The target is a DJ-1/PfpI family protein from Neobacillus.

Target sequence: MKKALLLTYDTFADFEVMILLTCIDSKYQINSFTVENEIRPIQSCAGFQVIPHLTIDQVNPEDFDVLIIPGGNPAPILDNAELKKIVQHFYSEKKQIAAICGGPAILGAAGILEEVKYTASLDTDDPLYSHVLVPKNQLKEHLVIDKNVITSTGSNYLNFAEAVLRNTGVFTDDLKDPLAYFRVPSMG

Starting minibinder sequence: SSEDLSDDERREVFYAIEDELEERAKEEAGGRELSFFEKEAVYDAALDIYKSAMENDDYEKYLQ

Backbone model:
């Protein structure tokens, strides 16, 4: 069975990834990790205490096929050297990377935003993130797929999920709108 | 001039603005903790004020 690696960190936007995680579980074993060297509860943006499966030193990136990076406030973890190495491994090995909302800043810290077009829910003039963002490559789009990197704005989480699920083979080409259940039309 | 500020000083200015706005929002909410989206609104407002302060050299009151 293939494996998917999920980053967790204090403030991570659990709601941005829950549909994706629920669906990818059909074909991927999910392991969550913390950037810390000890397991402790990680508080999500919704206020849940989430227990990661792995500390960062327990992550062997060779074992995983997909890296999922939720939004939140990643500023405190941008300088983590082991996180950068994990991101760089997925990029260089051409394995699926998916980052949403503020999560693309972590890709920027790893240097890969110089090499791909991307989007984010981040302002390139923001003093917390400007040093890791690449304005010429940041598109005014809700979803950008370039090479093995999928990026999305946070509000676009359902389309983000579909793009990742198609690119990872969870959704086959014959499915027209597999997430239609979540796209309730106007009642007006 | 804002061009002479270090990255650390720019962050200090931003955090000072954000803290002030968050405290005001908490007071208006009766002292409760803010939700995720309320914090995002405070962040966005703080970023707008930060950009204005940098453009107009109106940042010294936030440095310590």
């Amino acid at each position: 069975m293939k494996k998917a690696l999920l980053l967790t960190y204090d403030t991570f936007a659990d709601f941005e990834v829950m549909i994706l995680l629920t669906c990818i579980d059909s074909k991927y074993q999910i392991n969550s990790f913390t950037v810390e060297n000890e397991i402790r509860p990680i508080q999500s943006c919704a206020g849940f205490q989430v227990i990661p499966h792995l500390t960062i030193d327990q992550v062997n990136p060779e074992d995983f096929d997909v890296l999922i990076i939720p939004g939140g406030n990643p500023a405190p973890i941008l300088d983590n050297a082991e996180l950068k190495k994990i991101v760089q491994h997925f990029y260089s090995e051409k394995k699926q990377i998916a980052a949403i909302c503020g999560g693309p800043a972590i890709l920027g810290a790893a240097g890969i935003l110089e090499e791909v077009k991307y989007t984010a829910s981040l302002d390139t003039d923001d003093p917390l993130y400007s040093h890791v963002l690449v304005p010429k490559n940041q598109l005014k789009e809700h979803l950008v797929i370039d090479k093995n990197v999928i990026t999305s704005t946070g509000s676009n989480y359902l389309n983000f999920a579909e793009a990742v699920l198609r690119n990872t083979g969870v959704f086959t080409d014959d499915l027209k709108d597999p997430l239609a259940y979540f796209r309730v039309p106007s009642m007006g | 001039s804002s061009e002479d500020l270090s990255d650390d000083e720019r962050r200090e200015v931003f955090y000072a603005i954000e803290d002030e706005l968050e405290e005001r929002a908490k007071e208006e909410a009766g002292g409760r903790e803010l939700s995720f989206f309320e914090k995002e609104a405070v962040y966005d407002a703080a970023l707008d004020i930060y950009k204005s302060a940098m453009e107009n050299d109106d940042y010294e009151k936030y440095l310590q």

All structures and binding changes described here are computational predictions, not experimental observations.

Trial 1, L47G, is predicted to impair binding severely. In the starting design, L47 on binder helix 2 rests against target D123 and D126. With glycine there, the binder can no longer be placed reliably on the target. Glycine removes the side chain and tends to destabilize helices, and either effect could contribute. The starting sequence remains the working design.

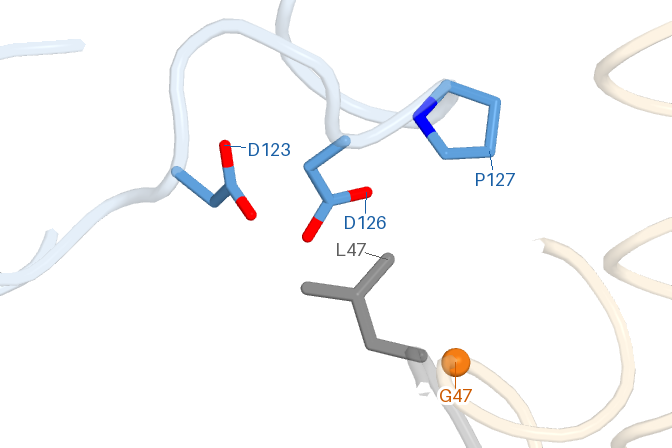
L47G near target D123, D126 and P127, with the old side chain in gray, the new residue in orange and target residues in blue. Here and below, any dashes link polar atoms that lie close in one sampled model; the text follows the consensus of the predictions, so the two can differ.

Trial 2 makes R10Y, and predicted binding is weaker. Arginine and tyrosine at this helix 1 position both only graze target P127, so the contacts do not explain the loss. The working design keeps R10.

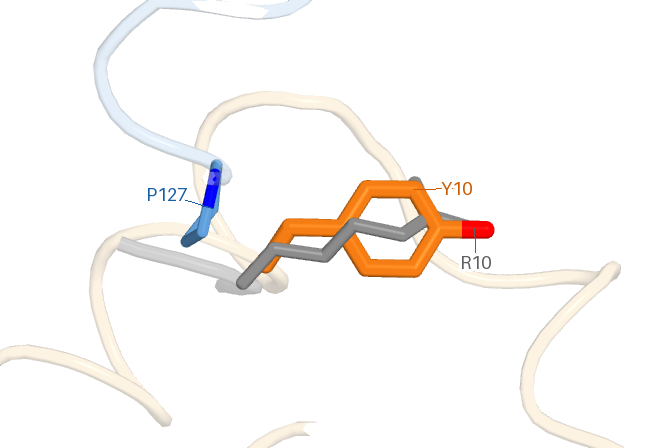
R10Y beside target P127.

In trial 3, R11V/F36Y is predicted to improve binding. On helix 1, R11 lies against target L128, whereas V11 meets both P127 and L128. A compact hydrocarbon side chain plausibly suits this nonpolar stretch of loop better than a long, charged one. On helix 2, Y36 preserves the contacts that phenylalanine makes with target F15 and C45. Neither change is tested alone, so the credit cannot be divided, and both enter the working design.

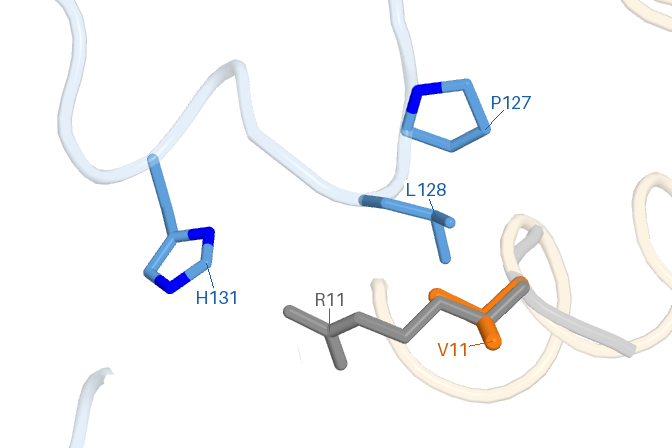
R11V with target P127, L128 and H131.

Trial 4, Y36Q/Y50F, gives a poorer predicted binder. The ring of binder Y36 sits against target F15 and C45, while glutamine merely brushes C45. Farther along helix 2, F50 meets target P127 as tyrosine does. Lost aromatic packing at position 36 is the more visible explanation, though the missing hydroxyl at position 50 may also matter. Neither change is kept.

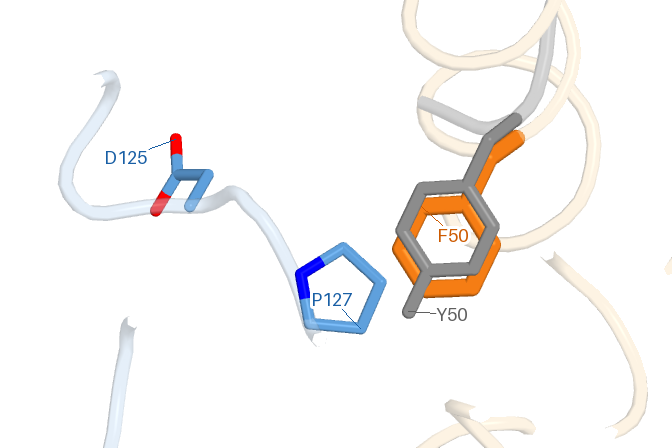
Y50F near target D125 and P127.

With R10W/Y50F in trial 5, predicted binding is much weaker. Binder W10 makes only glancing contact with target P127 and S130, adding little to the light touch of arginine on P127. F50 still rests on that proline, but binder V11 loses its contact with it. The bulky indole may disturb how helix 1 sits on the loop, although its effect cannot be separated from that of Y50F. The working design is unchanged.

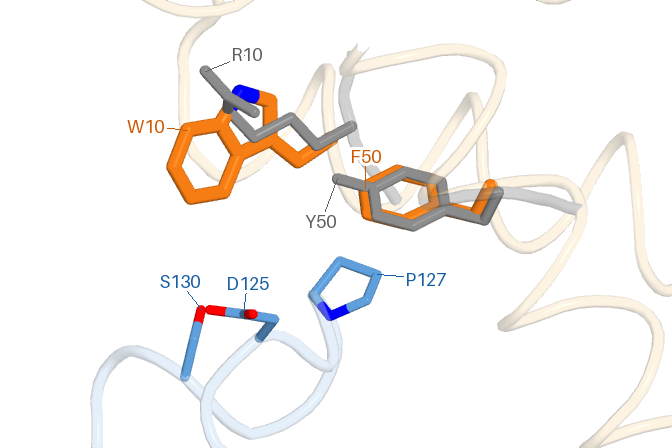
R10W and Y50F with target D125, P127 and S130.

Trial 6, L47Y, is expected to reduce affinity sharply. Tyrosine retains the leucine's packing against target D123 and D126, reaches P127, and forms hydrogen bonds to D123 and the backbone of D126. However, binder Y43 stops packing against target D126, and binder K51 loses its salt bridge to target D123. The larger ring seems to make its contacts at its neighbors' expense, so a residue that looks better connected can still worsen the design. L47 stays.

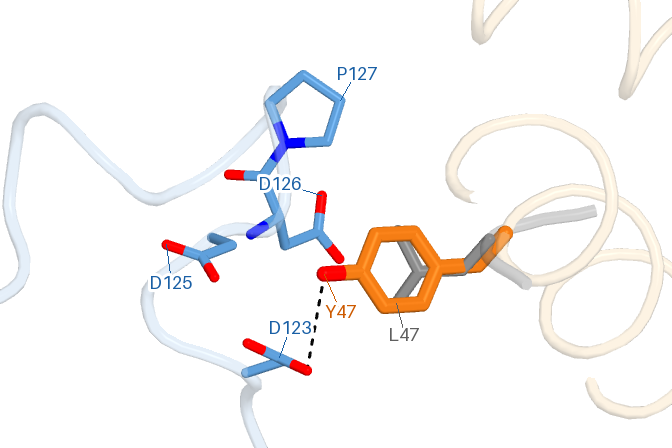
L47Y among target D123, D125, D126 and P127.

Trial 7 introduces Y43H, which is expected to enhance affinity. Histidine at this helix 2 position keeps the hydrogen bond to target D126 and the packing against L128, while giving up the tyrosine's packing against D126. Nearby, binder E40 gains a hydrogen bond to target N73. A shorter polar ring may satisfy the aspartate while letting the helix settle toward N73. H43 joins V11 and Y36 in the working design.

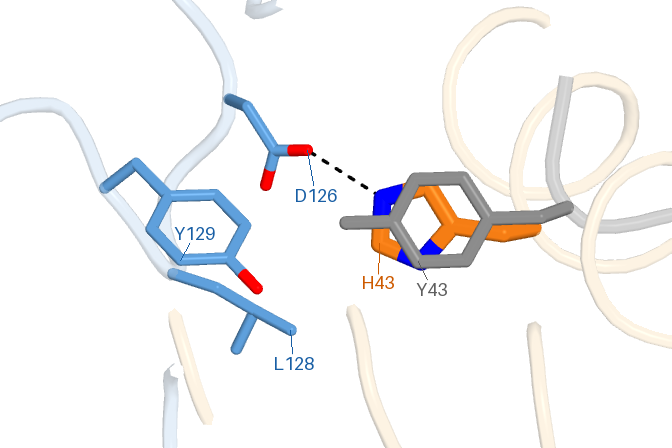
Y43H with target D126, L128 and Y129.

The trial 8 variant, V11R/L47R/Y50W, is a far poorer predicted binder. Binder R47 stays against target D123 and D126 and adds salt bridges to both, binder K51 gains one to target D125, and W50 maintains contact with target P127. Meanwhile, restoring arginine at binder position 11 trades the valine's packing on target P127 and L128 for a faint touch on P127. The added charge pairs apparently cannot offset lost nonpolar packing or extra bulk, perhaps because charged groups are costly to pull out of water. All three changes are dropped.

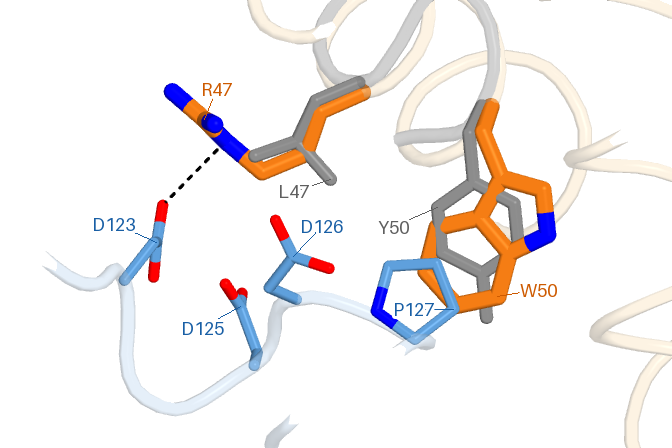
L47R and Y50W near target D123, D125, D126 and P127.

In trial 9, F14R/Y15K/Y36H is predicted to impair binding. On helix 1, R14 retains contact with target P127 and L128 and adds a salt bridge to D126, while K15 still meets target L128. Binder Y36, which in the working design now lies against target C45 and G72, gives way to a histidine against target F15 and C45. Binder E40 loses its hydrogen bond to target N73, and binder H43 its packing on target L128. Flexible charged chains may cover the nonpolar loop less well than aromatic rings, but no single change can be blamed. None is carried forward.

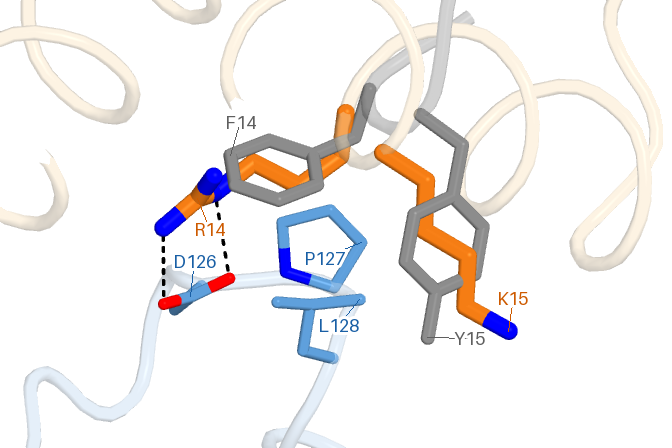
F14R and Y15K with target D126, P127 and L128.

Trial 10 combines F14A/K51R, and predicted binding is far weaker. Unlike phenylalanine, A14 reaches target P127 but not L128. On helix 2, R51 keeps the salt bridge to target D123 and adds another to D125. Elsewhere, binder V11 comes off target P127, and the hydrogen bond from binder E40 to target N73 disappears. Removing the ring probably leaves a gap that further charge pairing cannot make up for, though R51 may carry its own cost. The working design retains F14 and K51.

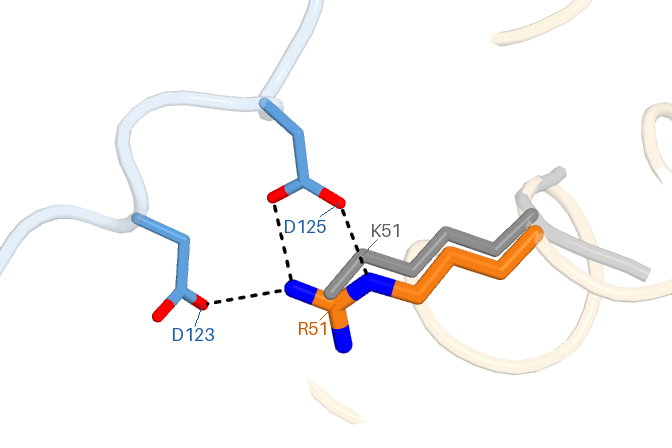
K51R beside target D123 and D125.

Trial 11, F14I/K51H, is expected to reduce affinity. Isoleucine touches target P127 and L128 as phenylalanine does, yet binder V11 again loses P127. H51 leans on target D125 in place of the lysine's salt bridge to D123, consistent with a shorter and mostly neutral side chain. Either the altered shape at position 14 or the lost charge pair could be responsible, and both changes are set aside.

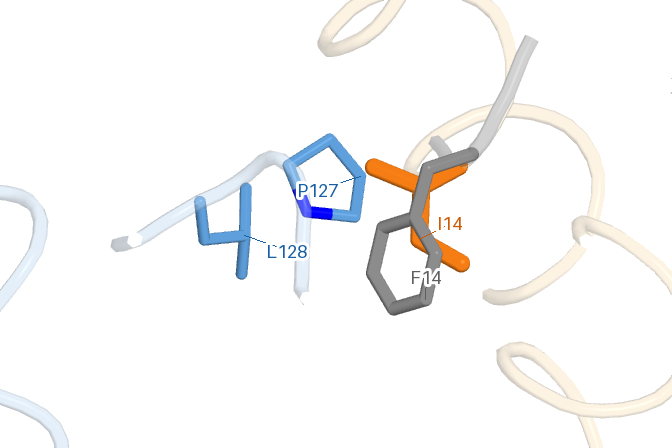
F14I against target P127 and L128.

For trial 12, D7L/E40Q/D44S, predicted binding is stronger. D7 on helix 1 has no lasting contact with the target, whereas L7 lies against target H131. On helix 2, Q40 preserves the glutamate's hydrogen bond to target N73, and position 44 has no stable partner before or after. Leucine may extend the packed surface, and removing three negative charges may ease the approach to a loop bearing target D123, D125 and D126. These effects are not separated, and all three changes pass into the working design.

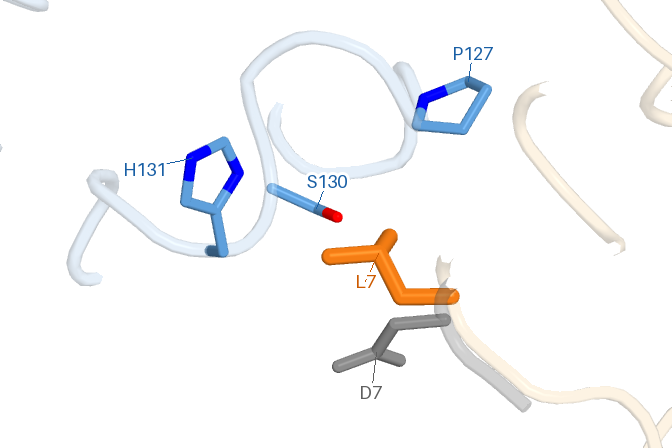
D7L near target P127, S130 and H131.

Trial 13, R10Q/K51F, yields a poorer predicted binder. Q10 skims target P127 just as arginine does. F51 lies against target D123 and D125 but cannot form the lysine's salt bridge, and binder L47 loses contact with D123. A nonpolar ring is probably a poor match for these carboxylates, and both changes remove positive charge near an acidic loop. R10 and K51 are retained.

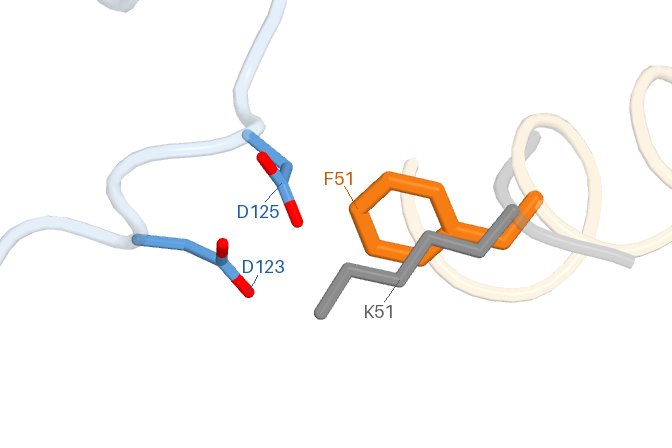
K51F with target D123 and D125.

In trial 14, L47Y/Y50L is predicted to impair binding greatly. In the working design, L47 meets target D123 and D126 and Y50 meets target P127. The variant has no dependable bound arrangement, so its contacts cannot be read. The result agrees with that of L47Y alone in trial 6 and leaves the contribution of Y50L unknown. Neither change is adopted.

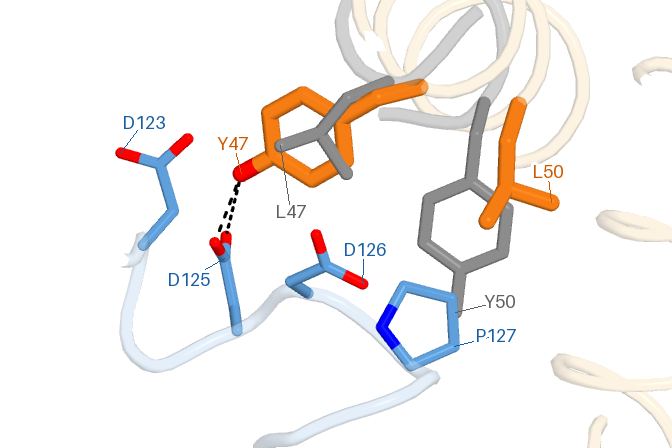
L47Y and Y50L near target D123, D125, D126 and P127.

Trial 15, S1G, leaves predicted binding essentially unchanged. This residue is in the loop at the binder's N terminus, where neither serine nor glycine holds a contact with the target. The working design keeps S1.

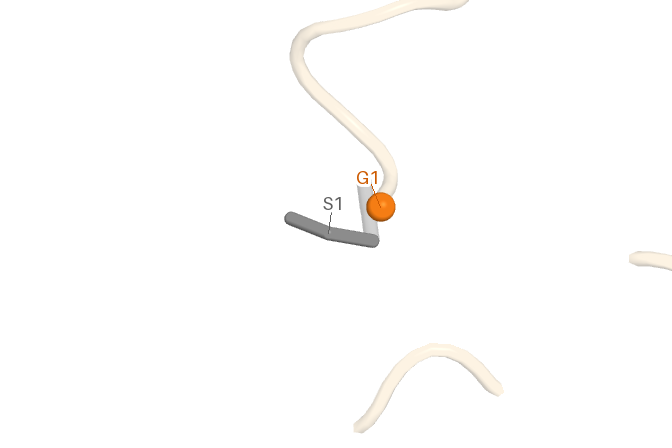
S1G, with no target residue close enough to be drawn.

Trial 16 makes R10F/F37W and is expected to reduce affinity substantially. F10, like arginine, scarcely reaches target P127. On helix 2, W37 rests on target F15 as phenylalanine does, but the adjacent binder Y36 loses its contact with target G72. The larger ring may displace its neighbor, although every other variant with an aromatic residue at position 10 also fares worse, so the cause remains open. Both changes are discarded.

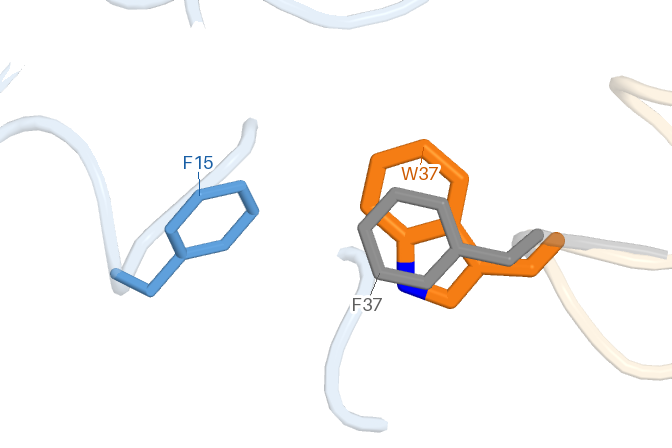
F37W beside target F15.

The best design overall is the working design from trial 12. It carries D7L/R11V/F36Y/E40Q/Y43H/D44S, has a confidently modelled interface, and is a far better predicted binder than the starting design.

Final sequence: SSEDLSLDERVEVFYAIEDELEERAKEEAGGRELSYFEKQAVHSAALDIYKSAMENDDYEKYLQ

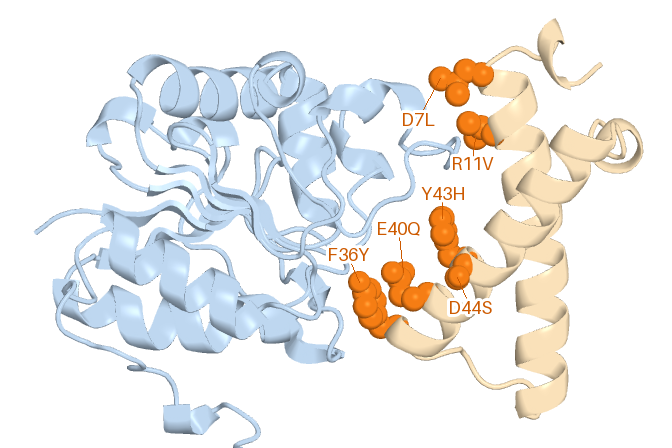
The final complex, with the target in pale blue, the binder in pale orange and the side chains that differ from the start as orange spheres.

Against this target, the predictions favor a binder that covers target P127 and L128 with nonpolar and aromatic side chains. Binder V11 and F14 meet both, binder Y15 meets L128 and binder Y50 meets P127, while L7 extends the surface to target H131. At the acidic part of the same loop, they favor a medium-sized aliphatic residue, L47, flanked by H43, a small polar ring that hydrogen-bonds to target D126, and K51, which pairs with target D123. Earlier in helix 2, the aromatic Y36 and F37 cover target C45, G72 and F15, and Q40 offers a neutral hydrogen-bonding partner to target N73. Less negative charge on the binder may also help. The preferences for R10, H43 and L47 rest on single changes, while the others are inferred from combinations.

The predictions disfavor glycine or tyrosine at binder position 47 and aromatic residues at position 10. Combinations that replace F14, Y36, F37, Y50 or K51 also fare worse. Extra salt bridges or hydrogen bonds to the target's aspartates bring no net predicted gain when existing packing is lost along the way, so the favored side chains are those that fit their own site and leave their neighbors' contacts intact.